Scientist: How does a binder cover a helical surface where hydrophobic side chains sit among histidines, arginines and an aspartate, without stranding the polar groups? The target is a DUF2383 domain-containing protein from Alphaproteobacteria.

Its sequence is: MDKAMALAHLALAERHIARGYEHLASQTRIVANLENAGHDTAMAQSLLETFRDIQRIHLADRDRIKRELAAFPGHS

The starting 88-residue minibinder is: MKFKLGDYEIENFTEFRDEDNKSILGVGTIIRKDGTKLDRPGLFYNKEEKEIELDILEKFEDGSKKAYQVDIPNYTPEEVLELAKKSQ

Here is the predicted structure of the unmutated complex.
């Protein structure tokens, strides 16, 4: 992977992180609304756990790409 | 039971709404052209880009996971929900 591709992948990872936080906020509200209405939350909480896993992976991807960028020849 | 969304087929769609209208449309199984299935991604609408976002978590037998997002342009929430209802 050359440096230009790594920079593009970083920008994409940052976009995924930003969108992922919006998805988490939305799903958190759905769980809260179901609890307030006295409805079962099991499926909504399972989805929230899935979206948390996705977000954690995106954060790890960003961190990996940052390490790859730091390794490019530029004397450090 | 299945409907086409861009280059993907969606099966077992369950509508699932966010009151604040940002918003998750539902979840379903995505079927790739080679027949592989990606389990239960969330389908979200991005109003600013006017596209459907698929949040995909791919799980492998060794316990590893891969996440990615697919953007499908030129659909509205109403069109997706109509496609889903027609597939029922």
């Amino acid at each position: 992977m050359d440096k230009a591709m790594a920079l593009a992948h970083l920008a994409l990872a940052e976009r995924h992180i930003a969108r992922g936080y919006e998805h988490l906020a939305s799903q958190t509200r759905i769980v809260a609304n179901l609890e307030n209405a006295g409805h079962d939350t099991a499926m909504a909480q399972s989805l929230l756990e899935t979206f948390r896993d996705i977000q954690r992976i995106h954060l790890a991807d960003r961190d990996r790409i940052k390490r790859e960028l730091a390794a490019f020849p530029g004397h450090s | 039971m299945k409907f086409k969304l861009g280059d993907y087929e969606i099966e077992n769609f369950t509508e699932f709404r966010d009151e604040d209208n940002k918003s998750i449309l539902g979840v379903g199984t995505i079927i790739r052209k080679d027949g592989t299935k990606l389990d239960r991604p969330g389908l979200f609408y991005n109003k600013e880009e006017k596209e459907i976002e698929l949040d995909i978590l791919e799980k492998f037998e060794d316990g590893s996971k891969k996440a990615y997002q697919v953007d499908i342009p030129n659909y509205t929430p109403e069109e997706v929900l109509e496609l889903a209802k027609k597939s029922q």

Colleague: The binder's strands and loops cover target I30, M43, L47, F51 and I54, while its acidic residues meet target R15, R19, H23 and R29. Every structure and effect on binding here is a computational prediction, not a measurement.

Scientist: Does the binder variant D18->L/E19->N/D71->A outperform the start?

Colleague: No, predicted binding is on par, so the start remains the baseline. L18 still rests against target I30, but salt bridges to target R29 and R15 go, as does contact with N33. Together they appear dispensable here.

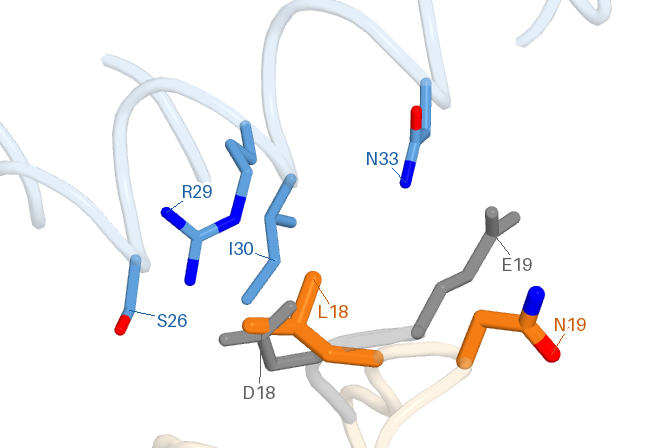
D18->L/E19->N, old side chains gray and new orange, with target S26, R29, I30 and N33 in blue. Dashes in these pictures mark polar contacts in a single prediction; the text counts only contacts that most of the models share.

Scientist: Consider E19->R/E51->W/E53->D. Does it raise, lower or preserve binding?

Colleague: It lowers predicted binding. Binder E51 and E53 originally pair with target R15, and E53 also reaches R19 and H23. Removing one acid and shortening the other may disrupt this, but the variant cannot be placed reliably.

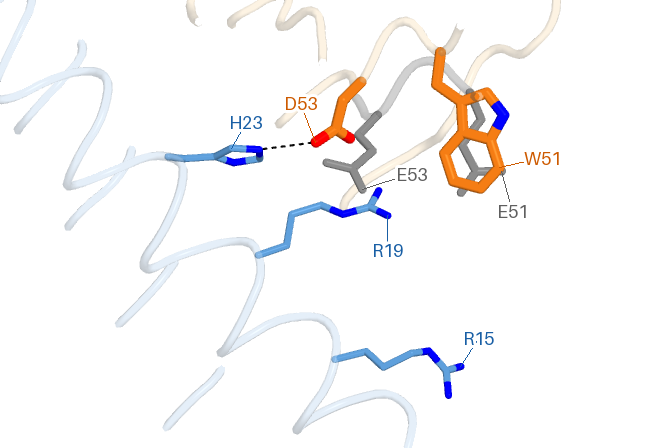
E53->D/E51->W with target R15, R19 and H23.

Scientist: How does D20->W/I56->D/Q69->S alter the interaction?

Colleague: The modelled interaction is greatly diminished, with no dependable geometry. Q69 originally lies against target H16, while the other two hardly engage. Aspartate may destabilize the strand at 56, though nothing isolates that substitution.

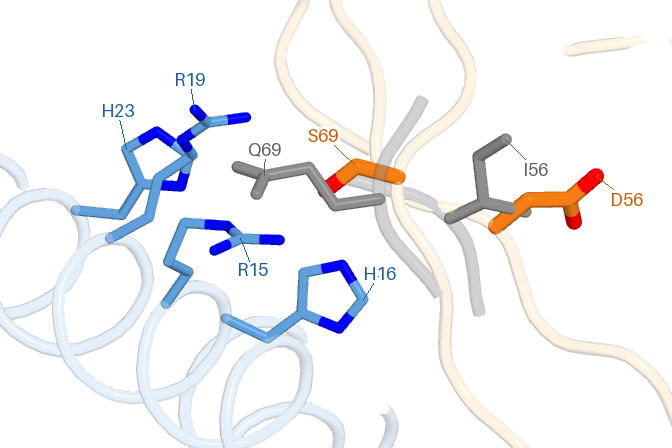
Q69->S/I56->D with target R15, H16, R19 and H23.

Scientist: Does F16->M/R40->N/Q69->I outperform the baseline?

Colleague: Yes, by a large predicted margin, and it becomes the baseline. M16 keeps the loop against target I30, A44 and L47. I69, well suited to a strand, adds target R19 to its H16 contact. Loop position 40 only grazes the target before and after. No single substitution can claim the gain.

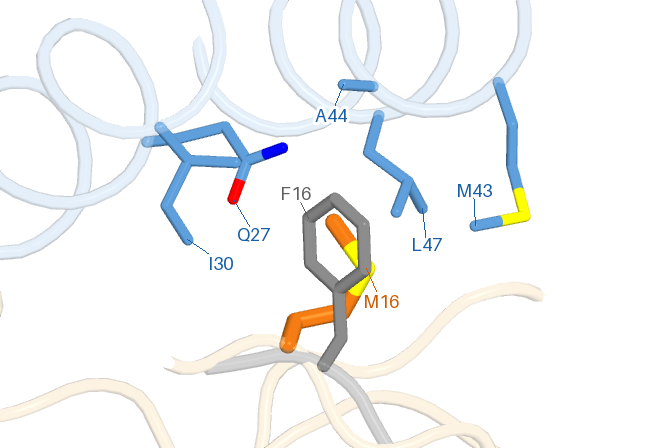
F16->M with target I30, M43, A44 and L47.

Scientist: Does M16->I/D18->H/D20->Q raise, lower or preserve binding?

Colleague: It lowers computed binding. Branched I16 only brushes target I30, perhaps lacking methionine's reach. H18 loses the hydrogen bond that D18 makes to target N33 in this baseline, and a new one from Q20 to target R29 apparently cannot compensate.

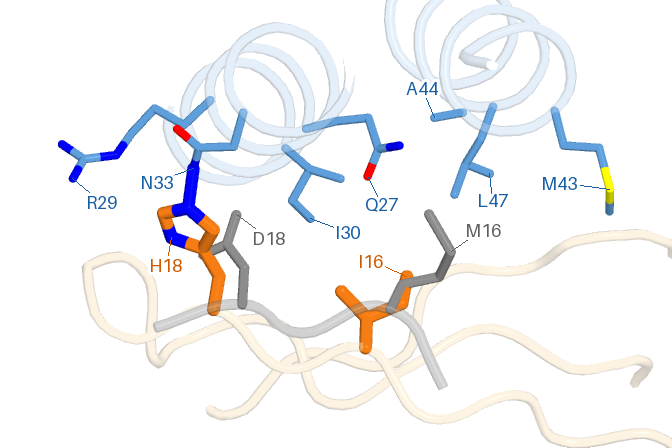
M16->I/D18->H with target I30, N33, A44 and L47.

Scientist: What does N40->A/A67->V/I69->Q do to the interaction?

Colleague: It is predicted to be greatly diminished, and the arrangement is uncertain. This step removes I69, which meets target H16 and R19, and trims N40. Binder A67 sits against target I54 and I57, where valine may be too bulky.

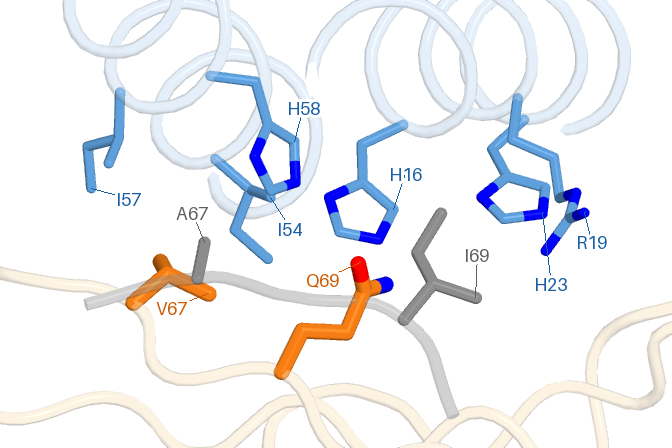
A67->V/I69->Q with target H16, R19, I54 and I57.

Scientist: Is it correct that P41->T/I69->K outperforms the baseline?

Colleague: Correct, as predicted, and both substitutions carry forward. K69 keeps the contacts with target H16 and R19 and adds a hydrogen bond to H58, suggesting that a long chain with a polar tip suits this spot. Binder position 41 makes no lasting contact either way, but could contribute indirectly.

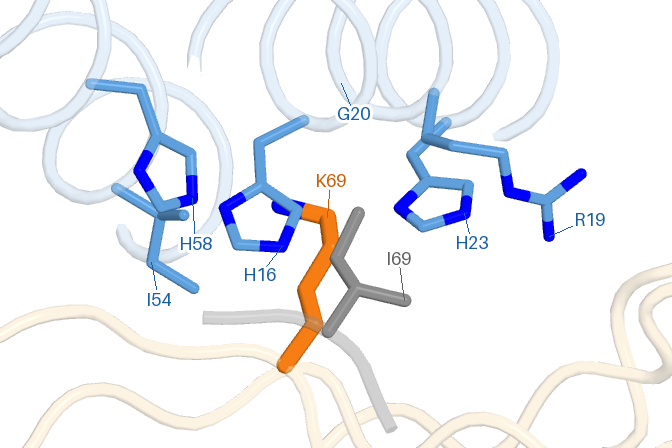
I69->K with target H16, R19 and H58.

Scientist: Consider T14->Y/N21->H/L57->Q. Which way does binding move?

Colleague: Sharply down, in the prediction. Y14 still meets target M43, and H21 loses only glancing contacts. Q57 hydrogen-bonds to target D53 and keeps I54, but gives up leucine's packing against T50 and D53. That strand position may prefer a nonpolar side chain.

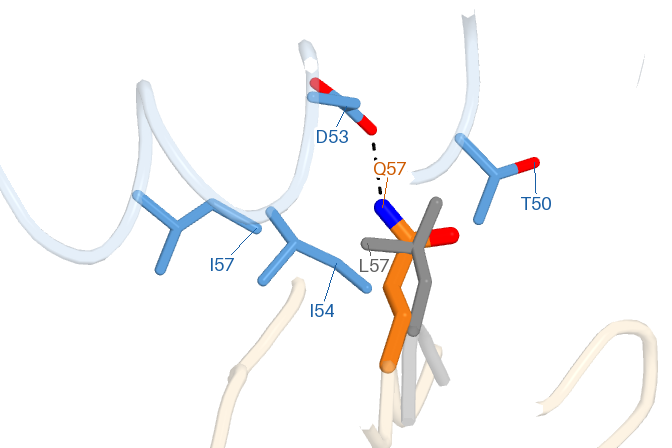
L57->Q with target T50, D53 and I54.

Scientist: How does M16->R/F44->N/E53->T alter the interaction?

Colleague: The computed interaction is greatly diminished. R16 brings charge to a hydrophobic patch and loses target M43 and A44. N44 gives up the ring's packing against target H23 and F51, and T53 loses the polar links to target R19 and H23. Any of these could matter.

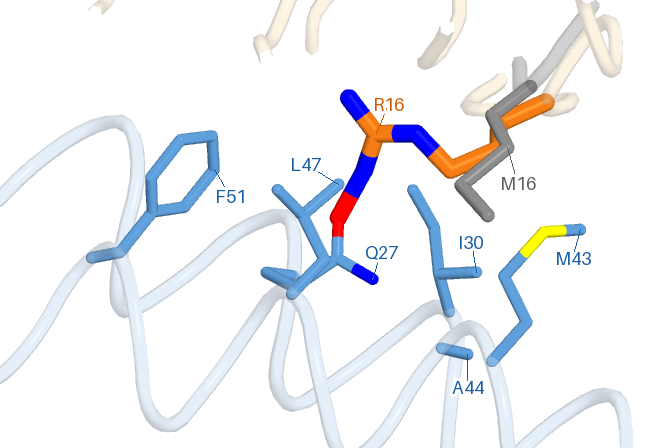
M16->R with target I30, M43, A44 and L47.

Scientist: Does F44->W/L57->K outperform the baseline?

Colleague: No, it is predicted to underperform. W44 adds contact with target S26, and K57 forms a salt bridge with target D53 while trading T50 for I57. Binder N40 loses a hydrogen bond to the backbone of target S46, but the contacts do not clearly explain the decline.

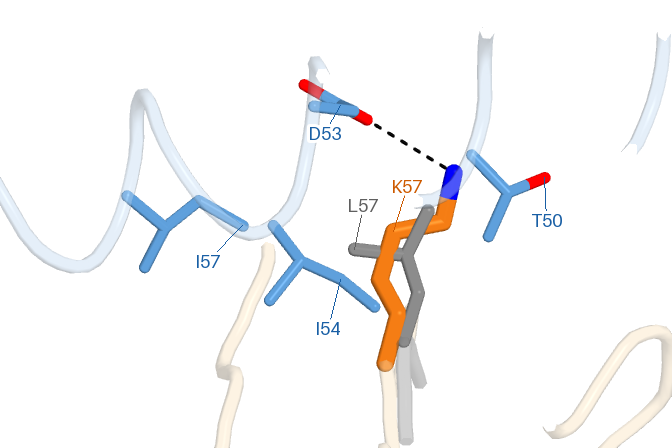
L57->K with target T50, D53, I54 and I57.

Scientist: Does the binder step I24->A/I30->L/L83->M raise, lower or preserve binding?

Colleague: It raises predicted binding and becomes the baseline. Smaller A24 loosens the loop's contact with target I30, while binder positions 30 and 83 have no stable target contact. Elsewhere, binder N40 gains packing against target T50, and E53 against target R19 and H23. The binder may settle differently, but the cause is unclear.

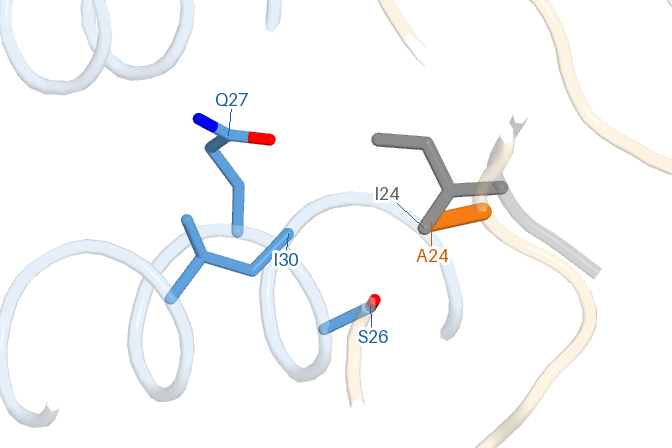
I24->A with target S26, Q27 and I30.

Scientist: What happens to the interaction with V27->Y/D55->W?

Colleague: It is greatly diminished in the model. W55 reaches target H16 and H58 but forfeits aspartate's hydrogen bond to H23 and contact with F51. Y27 adds target M43, which binder T14 and M16 lose. These large rings on the strands may displace useful contacts.

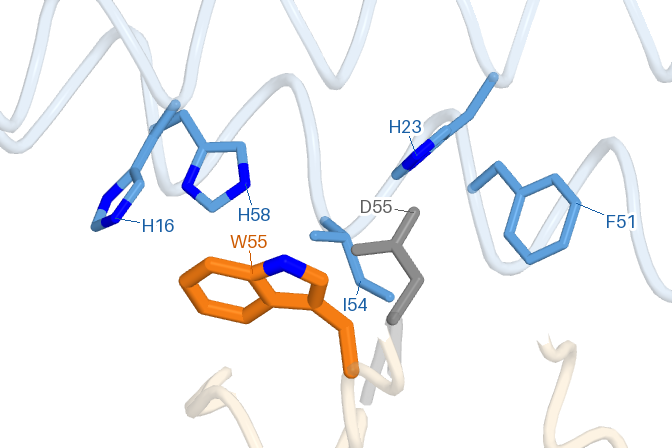
D55->W with target H16, H23, F51 and H58.

Scientist: Does F44->N/D55->I/K69->Q outperform the baseline?

Colleague: No, expected binding is on par, so the baseline stays. Hydrogen bonds from positions 55 and 69 to target H23 and H58 disappear. N44 loses target F51, but I55 lies against both H23 and F51, so its hydrophobic surface may compensate.

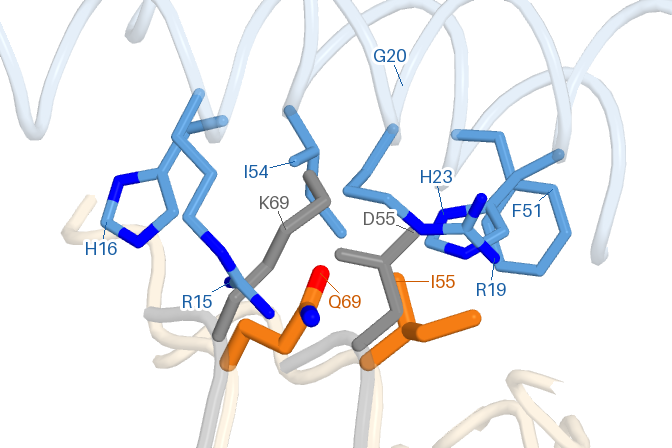
K69->Q/D55->I with target H16, R19, H23 and F51.

Scientist: Consider L57->M/A67->L. Is binding raised, lowered or preserved?

Colleague: Predicted binding falls steeply, with no trustworthy placement. Baseline L57 and A67 meet target I54 from neighboring strands, and longer side chains may crowd that fit.

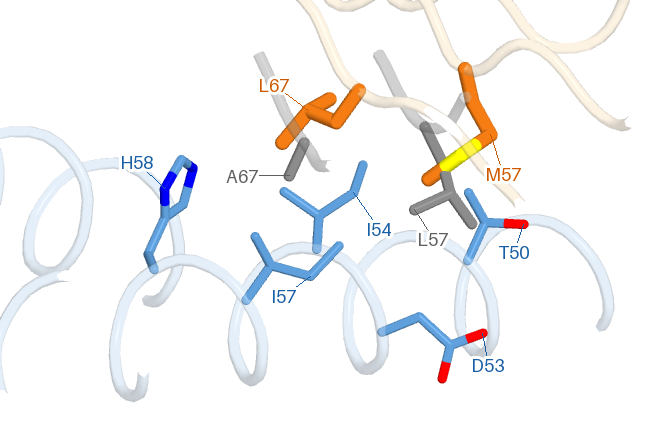
L57->M/A67->L with target T50, D53, I54 and I57.

Scientist: How does D18->E/N46->E/A67->V alter the interaction?

Colleague: The predicted interaction is greatly diminished, and its geometry is unresolved. Baseline D18 engages target S26, R29 and I30, while N46 only skims target R19. Enlarging A67 is again a suspect, though never tested alone.

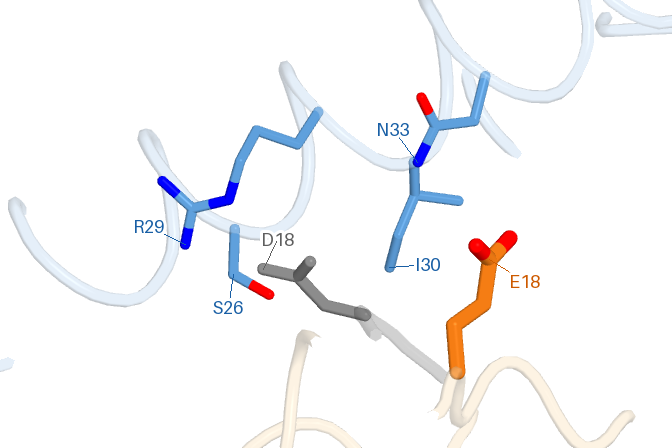
D18->E laid onto the earlier design's pose, with target S26, R29 and I30.

Scientist: Does Y45->R/E53->K/L57->V outperform the baseline?

Colleague: No, it is predicted to underperform badly, without a reliable structure to explain why. Y45 has little contact to lose, but K53 may repel target R19, and shorter V57 may cover target T50 and I54 less well.

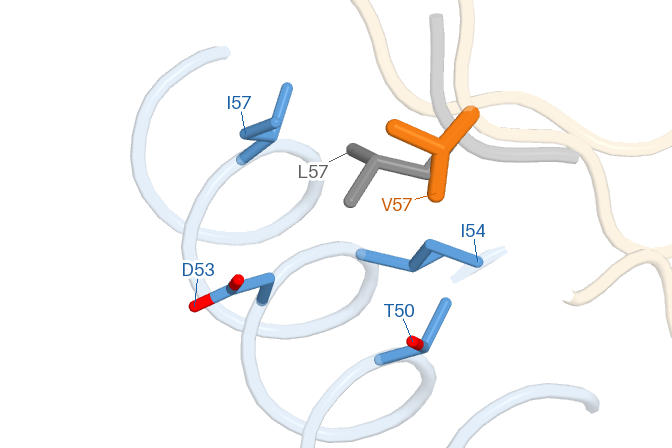
L57->V laid onto the earlier design's pose, with target T50, D53 and I54.

Scientist: Which design is best overall?

Colleague: The one carrying F16->M/I24->A/I30->L/R40->N/P41->T/Q69->K/L83->M. It is predicted to bind far better than the start, with a confidently modelled interface.

Its sequence is: MKFKLGDYEIENFTEMRDEDNKSALGVGTLIRKDGTKLDNTGLFYNKEEKEIELDILEKFEDGSKKAYKVDIPNYTPEEVLEMAKKSQ

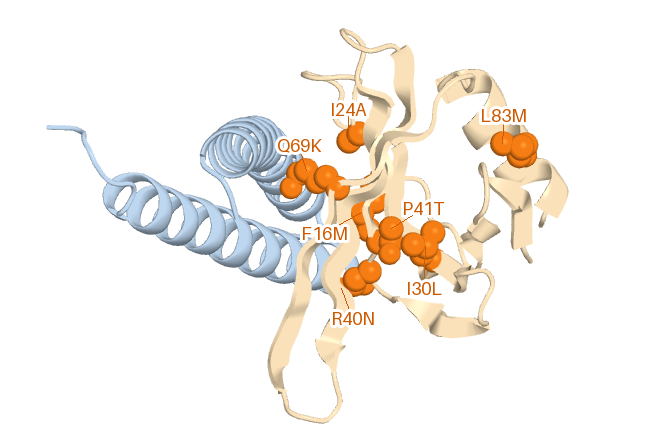
The final complex, target pale blue and binder pale orange, with side chains that differ from the start as orange spheres.

Scientist: What does this target want from a binder?

Colleague: The predictions favor fitted nonpolar side chains: binder M16 against target I30, M43 and A44, V27 against L47, F44 against H23 and F51, and L57 with small A67 around I54.

They also favor polar partners with suitable reach: binder E53 for target R19 and H23, N40 for S46 and T50, K65 for D53, and K69 for H58. Binder D18 pairs with target R29 and D55 with H23, although these two, F44 and K69 can be replaced in certain combinations without predicted loss.

They disfavor enlarging binder position 67, removing glutamate at 53, replacing leucine at 57, branching or charge at 16, and large rings at 27 and 55 together. Because every step combines substitutions, these preferences remain inferences.